Side-chain replacements in an antibody Fv against a DUF4348 protein

A loop tyrosine with a lysine beside it stands out in this site on the target, a DUF4348 domain-containing protein from Saprospiraceae. Every structure and every effect on binding described here comes from computation, not experiment.

Target sequence: MIGLLSCRPKADTQHGPETEFKEGQNEFDLLPESFKHFYSEFHKDSLFQIAHVTFPLEGLPDLTDPEYIGDEKFFWSADQWRFHNAMNSDNPKFKVSYTNMGNVLIIETVTDIKYDLTMIRRFAFSNGQWALIYYAGMNKYSVKEK

Starting Fv: VH: QVQLQESGPGLVKPSETLSLTCTVSGGSSSSIVYEWGWIRQPPGKGLEWIGSISQSLSTEYNPSLKSRVTISVDTSKNQFSLKMNSMTAADTAVYYCARLDLIVQLQQNPTESLYVDYWGQGTLVTVSS VL: QSALTQPPSVSGAPGQRVAISCTGSSATIGPYNFVHWYQQLPRTAPKLLIYGNDKRASGVPDRFSGSQSGTSASLVITGLQPEDEADYFCQSEDSNTDSIVFGTGTKVTVL

Structure prediction before any mutation:
Amino acid sequence: MIGLLSCRPKADTQHGPETEFKEGQNEFDLLPESFKHFYSEFHKDSLFQIAHVTFPLEGLPDLTDPEYIGDEKFFWSADQWRFHNAMNSDNPKFKVSYTNMGNVLIIETVTDIKYDLTMIRRFAFSNGQWALIYYAGMNKYSVKEK
Amino acid sequence: QVQLQESGPGLVKPSETLSLTCTVSGGSSSSIVYEWGWIRQPPGKGLEWIGSISQSLSTEYNPSLKSRVTISVDTSKNQFSLKMNSMTAADTAVYYCARLDLIVQLQQNPTESLYVDYWGQGTLVTVSS
Amino acid sequence: QSALTQPPSVSGAPGQRVAISCTGSSATIGPYNFVHWYQQLPRTAPKLLIYGNDKRASGVPDRFSGSQSGTSASLVITGLQPEDEADYFCQSEDSNTDSIVFGTGTKVTVL
Repeated sequence: MIGLLSCRPKADTQHGPETEFKEGQNEFDLLPESFKHFYSEFHKDSLFQIAHVTFPLEGLPDLTDPEYIGDEKFFWSADQWRFHNAMNSDNPKFKVSYTNMGNVLIIETVTDIKYDLTMIRRFAFSNGQWALIYYAGMNKYSVKEK
Repeated sequence: QVQLQESGPGLVKPSETLSLTCTVSGGSSSSIVYEWGWIRQPPGKGLEWIGSISQSLSTEYNPSLKSRVTISVDTSKNQFSLKMNSMTAADTAVYYCARLDLIVQLQQNPTESLYVDYWGQGTLVTVSS
Repeated sequence: QSALTQPPSVSGAPGQRVAISCTGSSATIGPYNFVHWYQQLPRTAPKLLIYGNDKRASGVPDRFSGSQSGTSASLVITGLQPEDEADYFCQSEDSNTDSIVFGTGTKVTVL
């Protein structure tokens, strides 16, 4: 299995064997140590979490009509924010993936395999700390990119 | 808003095939991900899921019925259908067509499930000579 | 066959609280399952009451509530009304077979 998505023909990559059993934990373990520490703290405490979200937070609600995705920007507000638990679950109905863009942007996706619904969170490193900068709930996207 | 109406014979002979059709009508639905299903209820008894078909035409069937059940969709007629082979007296029941909606939640454990948000009114099917 | 066990009947006087249990296994009511509830009035089709353990369907009064803990779920009716006399069914999915399963059903009688 490849270790990093940014290193395919478009960028440098690390490669792993296909036969290695993968949990979302294996991809997670390869992320920067500063991010892994942040991720743990981010999901432990609601005050820490809110302080490390960039409000107004760009994203999408759950189950947005695919015809309207991309039409208008949606923003989460701090006063309507609901606490996020860690999403690296072992539920086999879901696939968790991480994309590392130069150790400064981490893209987390959680996909409902059966229904092809995907949650996206983007975390950015800026001014010495990580923050959540984008959150889209479970949504169905265009199949053209498959 | 969504309306479901079962149609088909009310009487089926033993060993023959039941064929039911559900006509889907009504206005727009706000649901993005859903399935079409069949559920039955023997008189005075509980509910039994027969099977369902997804928007991508993938089917799932109750394991106890799987060998004799087929569910299909006719999008040109806004219909989906149930065929059940080798009917016996034990198959006498009210048959409901249904729309199954999806709930997904990530904020505790990633979890998803189908539930019935629209039921047809039901049609009694009696298996008798 | 039903994989979820419910009491056959429960009863209460108007204004009282009744609770209906729905007992499964780790495969049917566990950390990766939702429980849904349906009300069936006499000689009618069932209708959705509670979905996702605790979410009320549109038009359902807030005296109905649902919860899930361990391998069991509960439907609670507070302020019991005569029109609540009906059959109640829980529903989940069996993780082993990806099958929808219903509970055995509970008749609620208002005394």

Binder residues are marked HC (heavy chain) or LC (light chain), and unmarked residues belong to the target. Numbering is sequential along each chain. Each variant is made from, and compared with, the template, meaning the best design so far.

Problem: HC Glu35, in CDR-H1, forms a salt bridge with Lys114 and both hydrogen-bonds to and rests against Tyr115. In your opinion, does HC Glu35→Ile push predicted affinity up or down?

Solution: Down, so the template stays. Isoleucine still touches Tyr115, but the polar bonds disappear and the pose shifts. The carboxylate probably helps position the starting binder on this loop.

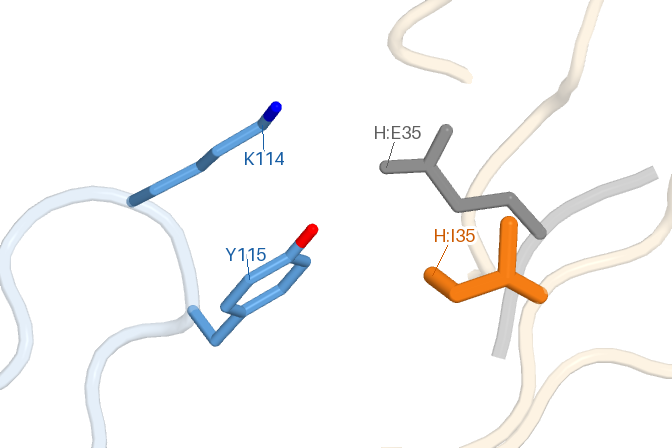
HC Glu35→Ile beside Lys114 and Tyr115, with the old side chain gray, the new one orange and target residues blue. Dashes in these pictures mark polar contacts in a single prediction; a bond that most other predictions lack is treated as absent in the text.

Problem: HC Val33, in CDR-H1, touches Tyr115 and Leu117, while HC Leu106, in CDR-H3, lies against Met87, Phe94, Met119 and Met138. Does the HC Val33→Ile + HC Leu106→Phe variant lose predicted affinity?

Solution: No, it is roughly preserved, and the template stays. Isoleucine keeps valine's partners, while phenylalanine keeps the methionines and trades Phe94 for Val110 and Tyr135. Backbone hydrogen bonds to Asn85 and Asn91 are lost nearby, perhaps offsetting the new packing.

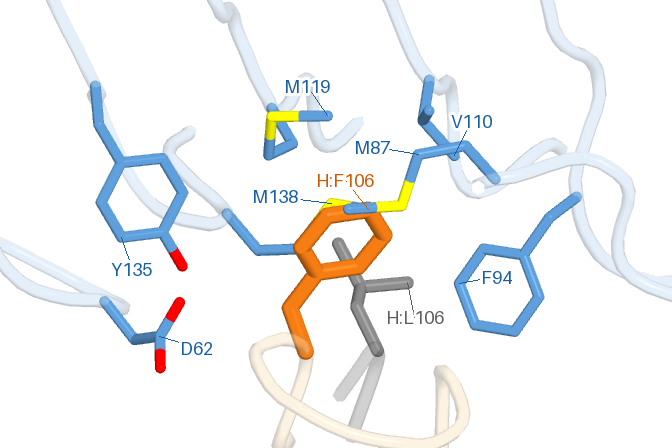
HC Leu106→Phe among Met87, Phe94, Val110, Met119, Tyr135 and Met138.

Problem: HC Glu112, in CDR-H3, forms a salt bridge with Lys93 and touches Phe94 and Tyr115, but sits near the like-charged Asp112. Determine whether predicted binding rises after HC Glu112→Gly.

Solution: No, it falls, and the replacement is dropped. Glycine only grazes Phe94, which also loses contact with HC Val104 and HC Leu106. Relieving charge repulsion apparently cannot repay the lost packing and salt bridge.

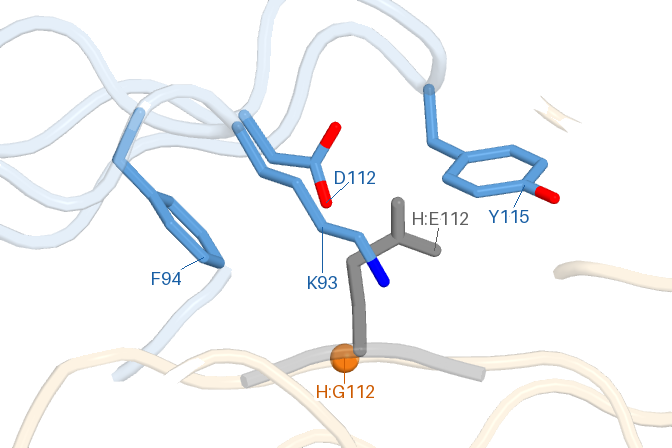
HC Glu112→Gly with Lys93, Phe94, Asp112 and Tyr115.

Problem: HC Pro110, in CDR-H3, touches Ser89 and Phe94 and has a backbone hydrogen bond to Asn91. HC Glu112 still meets Lys93, Phe94 and Tyr115. Is HC Pro110→Leu + HC Glu112→Leu predicted to make a weaker or stronger partner?

Solution: Stronger, it appears, and this variant becomes the template. In a shifted pose both leucines meet Phe94, with HC Leu110 also reaching Met138 and HC Leu112 touching Asp112. Burying nonpolar surface while removing charge repulsion plausibly outweighs the lost polar bonds, though neither replacement can be credited alone.

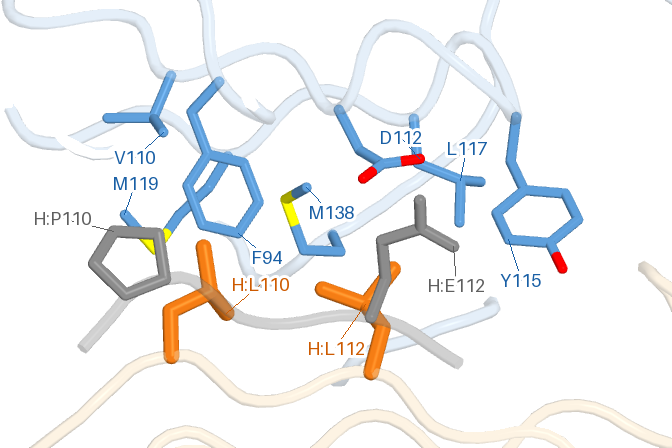
HC Pro110→Leu + HC Glu112→Leu near Phe94, Asp112, Tyr115 and Met138.

Problem: HC Ser30, in CDR-H1, has no lasting contact with the target. Does HC Ser30→Ala show enhanced predicted affinity over the template?

Solution: No, comparable, so serine stays. Alanine makes no stable contact either, suggesting that the hydroxyl matters little.

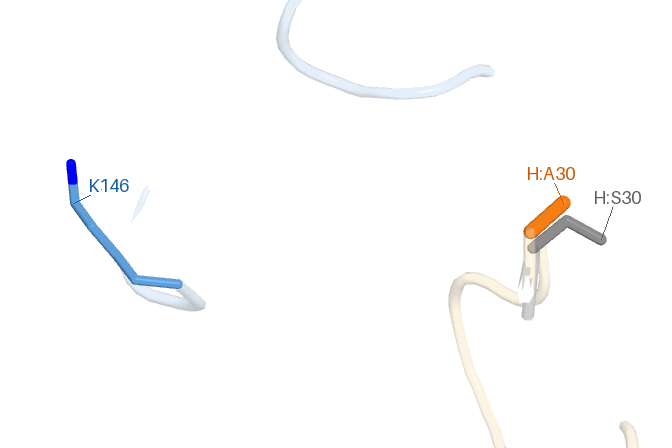
HC Ser30→Ala with Lys146.

Problem: HC Leu114, in CDR-H3, brushes Lys114 and Tyr115, and LC Asp98, in CDR-L3, forms a salt bridge with Lys93. Characterise the effect of HC Leu114→Tyr + LC Asp98→Ala on modelled binding.

Solution: Unfavourable: predicted binding suffers greatly, and both are dropped. Tyrosine settles against Tyr115, but alanine cannot pair with Lys93, and HC Glu35 loses its bonds to Lys114 and Tyr115. Crowding by the ring, the missing charge or both could be responsible.

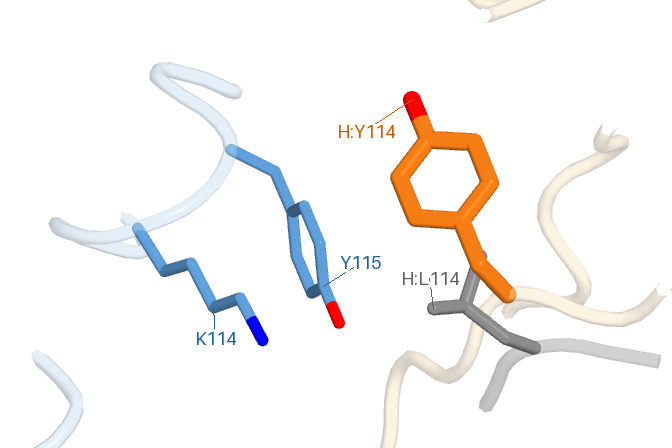
HC Leu114→Tyr beside Lys114 and Tyr115.

Problem: HC Leu112 rests against Phe94 and Asp112. Would you expect HC Leu112→His to push computed affinity up or down?

Solution: Down, so leucine stays. Histidine hydrogen-bonds to Asp112 and touches Lys93 and Tyr115, but leaves Phe94, while HC Glu35 loses its polar bonds. Like the glycine result, this suggests that packing against Phe94 matters here.

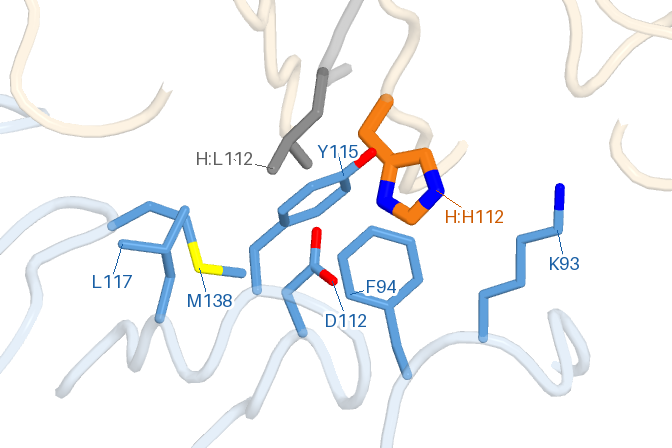
HC Leu112→His near Lys93, Phe94, Asp112 and Tyr115.

Problem: HC Ser29, in CDR-H1, makes no persistent target contact. Does the HC Ser29→Thr variant lose predicted affinity?

Solution: Yes, it does, and serine is kept. Threonine finds no partner either, so direct contacts do not explain the loss. Its extra methyl may disturb the loop, since HC Ile32 leaves Leu63 and HC Val33 leaves Tyr115 and Leu117.

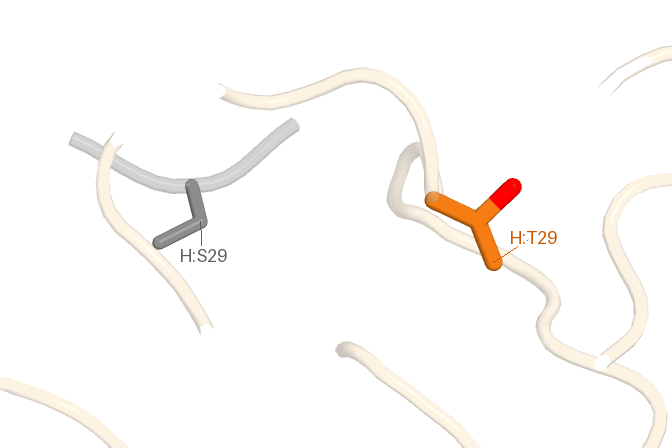
HC Ser29→Thr, with the old binder laid onto the new pose and no target residue close enough to draw.

Problem: HC Val104, in CDR-H3, sits against Asp62, Leu63 and Met138, while HC Leu114 skims Lys114 and Tyr115. Determine whether predicted binding rises after HC Val104→His + HC Leu114→Tyr.

Solution: No, it falls steeply, and the template stays. The complex cannot be modelled reliably, so no new contacts can be assigned. The rings may fit poorly where aliphatic side chains sit, but their effects cannot be separated.

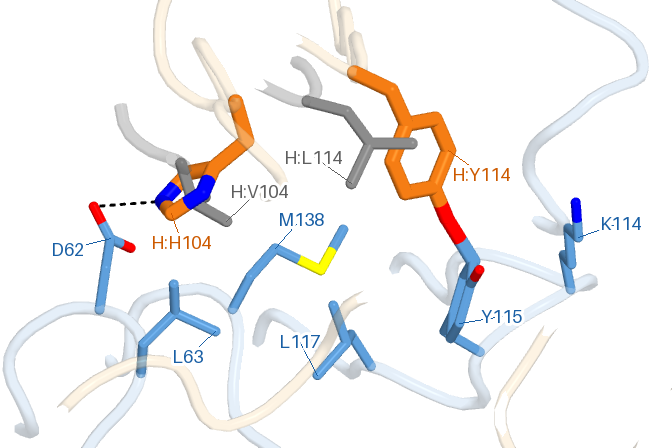
HC Val104→His + HC Leu114→Tyr with Asp62, Leu63, Lys114, Tyr115 and Met138.

Problem: HC Leu110 contacts Phe94 and Met138. Is the HC Leu110→Phe variant a weaker or stronger predicted partner?

Solution: Apparently neither, so leucine remains. The ring reaches Met87, Met119, Tyr135 and Met138 but gives up Phe94, and HC Leu106 loses Tyr135. The larger side chain seems to redistribute hydrophobic packing without improving it.

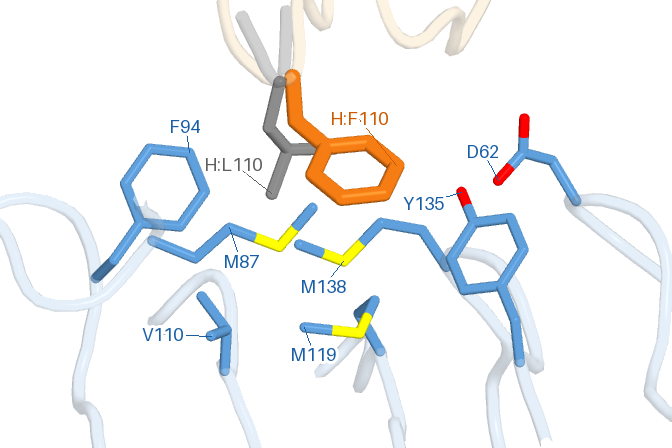
HC Leu110→Phe among Met87, Phe94, Met119, Tyr135 and Met138.

Problem: HC Ser30 has no regular partner on the target. Does HC Ser30→Asn show enhanced computed affinity over the template?

Solution: No, comparable, and the template is unchanged. Asparagine, like alanine, finds no lasting contact, so this position probably contributes little to the interface.

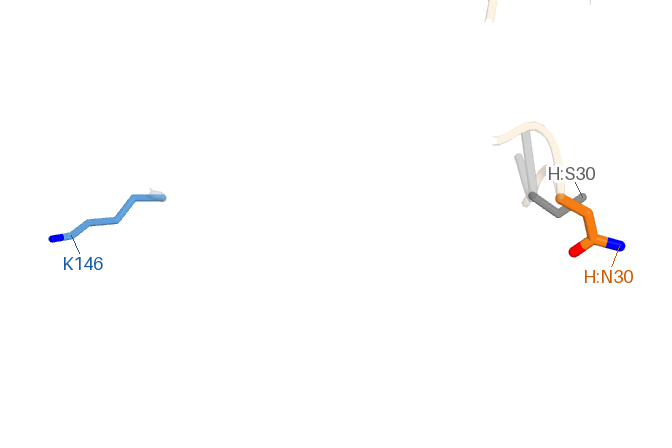
HC Ser30→Asn with Lys146.

Problem: HC Leu110 lies against Phe94 and Met138, and HC Leu114 lightly touches Lys114 and Tyr115. Characterise the effect of HC Leu110→Asn + HC Leu114→Ser on modelled binding.

Solution: Unfavourable: predicted binding suffers badly, so both leucines stay. Serine hydrogen-bonds to Tyr115, but asparagine only grazes its neighbours, including Met87 and Phe94. Lost hydrophobic burial is a likely cause, although each replacement's share is unknown.

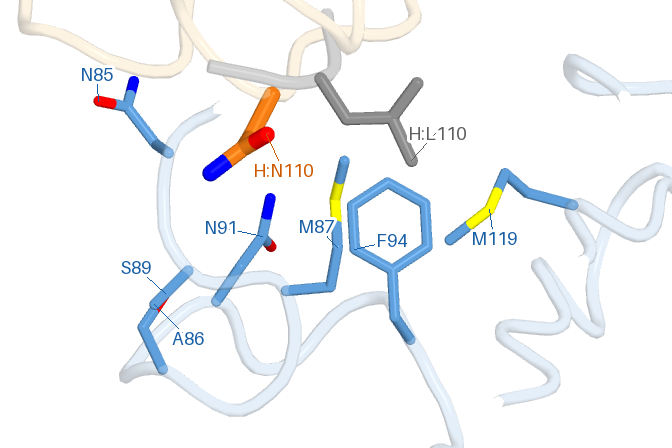
HC Leu110→Asn near Asn85, Met87, Asn91 and Phe94.

Problem: HC Gln108, in CDR-H3, hydrogen-bonds to Phe83 and Asn85, backbone to backbone. In your view, does HC Gln108→Gly push predicted affinity up or down?

Solution: Up, and this variant becomes the template. The backbone bonds persist and HC Leu114 settles onto Tyr115, although HC Glu35 loses its hydrogen bond to Tyr115 and LC Asp98 its salt bridge with Lys93. These contacts do not clearly explain the gain. Glycine may let the loop pair with the target backbone under less strain.

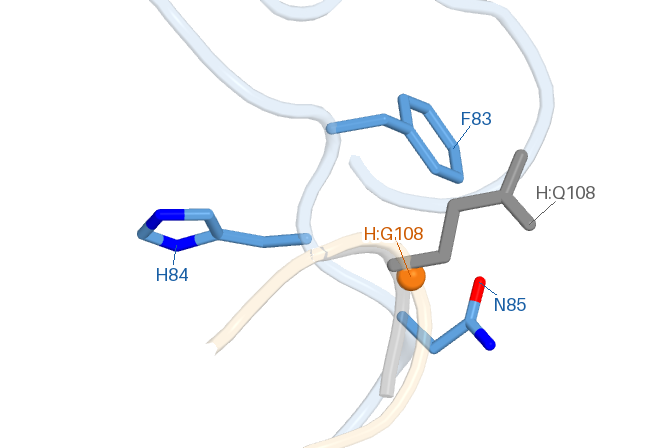
HC Gln108→Gly beside Phe83, His84 and Asn85.

Problem: HC Ser56, in CDR-H2, lacks any stable target contact. Does the HC Ser56→Arg variant lose predicted affinity?

Solution: No, it is about the same, and serine stays. Arginine forms a salt bridge with Asp116, and LC Asp98 regains Lys93. The cost of desolvating and ordering charged side chains may cancel the attraction.

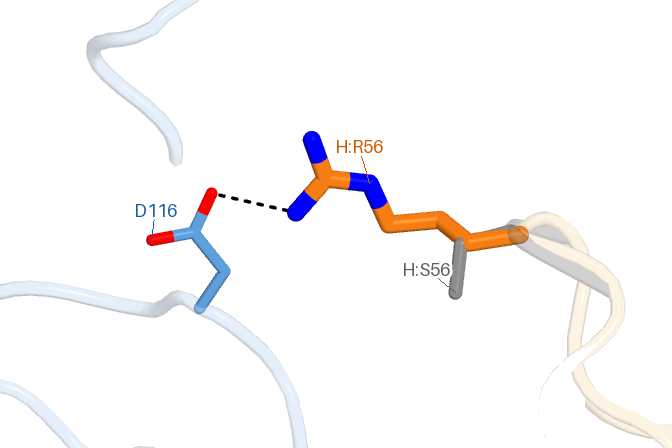
HC Ser56→Arg with Asp116.

Problem: HC Val104 touches Asp62, Leu63 and Met138, and HC Gly108 pairs with the backbone of Phe83 and Asn85. Determine whether predicted binding rises after HC Val104→Pro + HC Gly108→Val.

Solution: No, it falls sharply, and neither is kept. Proline retains the same partners, but HC Val108 loses the backbone pairing and merely brushes Arg82 and Asn85. Both proline and β-branched valine restrict backbone geometry, so either could distort the loop.

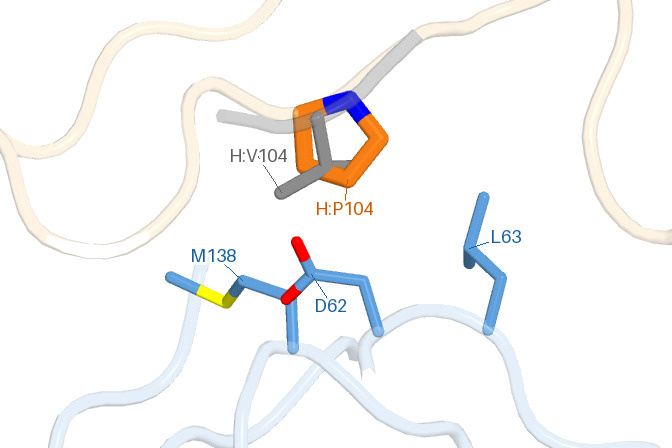
HC Val104→Pro with Asp62, Leu63 and Met138.

The best design overall carries HC Gln108→Gly + HC Pro110→Leu + HC Glu112→Leu. It is predicted to bind far better than the starting Fv, with a confidently modelled interface.

Final Fv: VH: QVQLQESGPGLVKPSETLSLTCTVSGGSSSSIVYEWGWIRQPPGKGLEWIGSISQSLSTEYNPSLKSRVTISVDTSKNQFSLKMNSMTAADTAVYYCARLDLIVQLQGNLTLSLYVDYWGQGTLVTVSS VL: QSALTQPPSVSGAPGQRVAISCTGSSATIGPYNFVHWYQQLPRTAPKLLIYGNDKRASGVPDRFSGSQSGTSASLVITGLQPEDEADYFCQSEDSNTDSIVFGTGTKVTVL

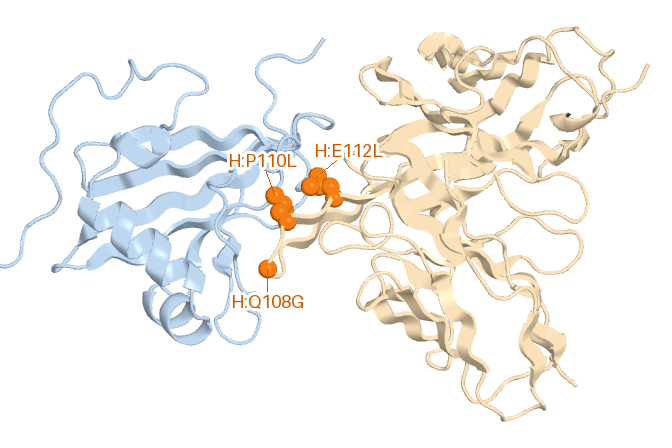
The final complex, with the target pale blue, the binder pale orange and side chains that differ from the start as orange spheres.

The predictions favour a largely hydrophobic interface carried by CDR-H3 and supported by CDR-H1. Leucines at HC 110 and HC 112 cover Phe94, HC Val104 spans Leu63 and Met138, and HC Leu106 meets His84, Met87 and Tyr135. HC Val33, HC Leu102 and HC Leu114 gather around Tyr115, while HC Ile32 lies along Leu63 to Pro66. Glycine is preferred at HC 108, where the backbone pairs with Phe83 and Asn85, and HC Asn109 also hydrogen-bonds to Asn85. Phenylalanine appears tolerated at HC 106 or HC 110, with no evident gain, as do the replacements tried at HC 30 and HC 56.

The predictions also favour keeping HC Ser29 and HC Glu35, although neither is a main contact in the final model, and avoiding glycine or histidine at HC 112. On the evidence of paired replacements only, they argue against histidine or proline at HC 104, valine at HC 108, asparagine at HC 110, tyrosine or serine at HC 114, and alanine at LC 98. Overall, they favour aliphatic side chains on the target's aromatic and methionine-rich surface, held by a loop that can still pair with its backbone.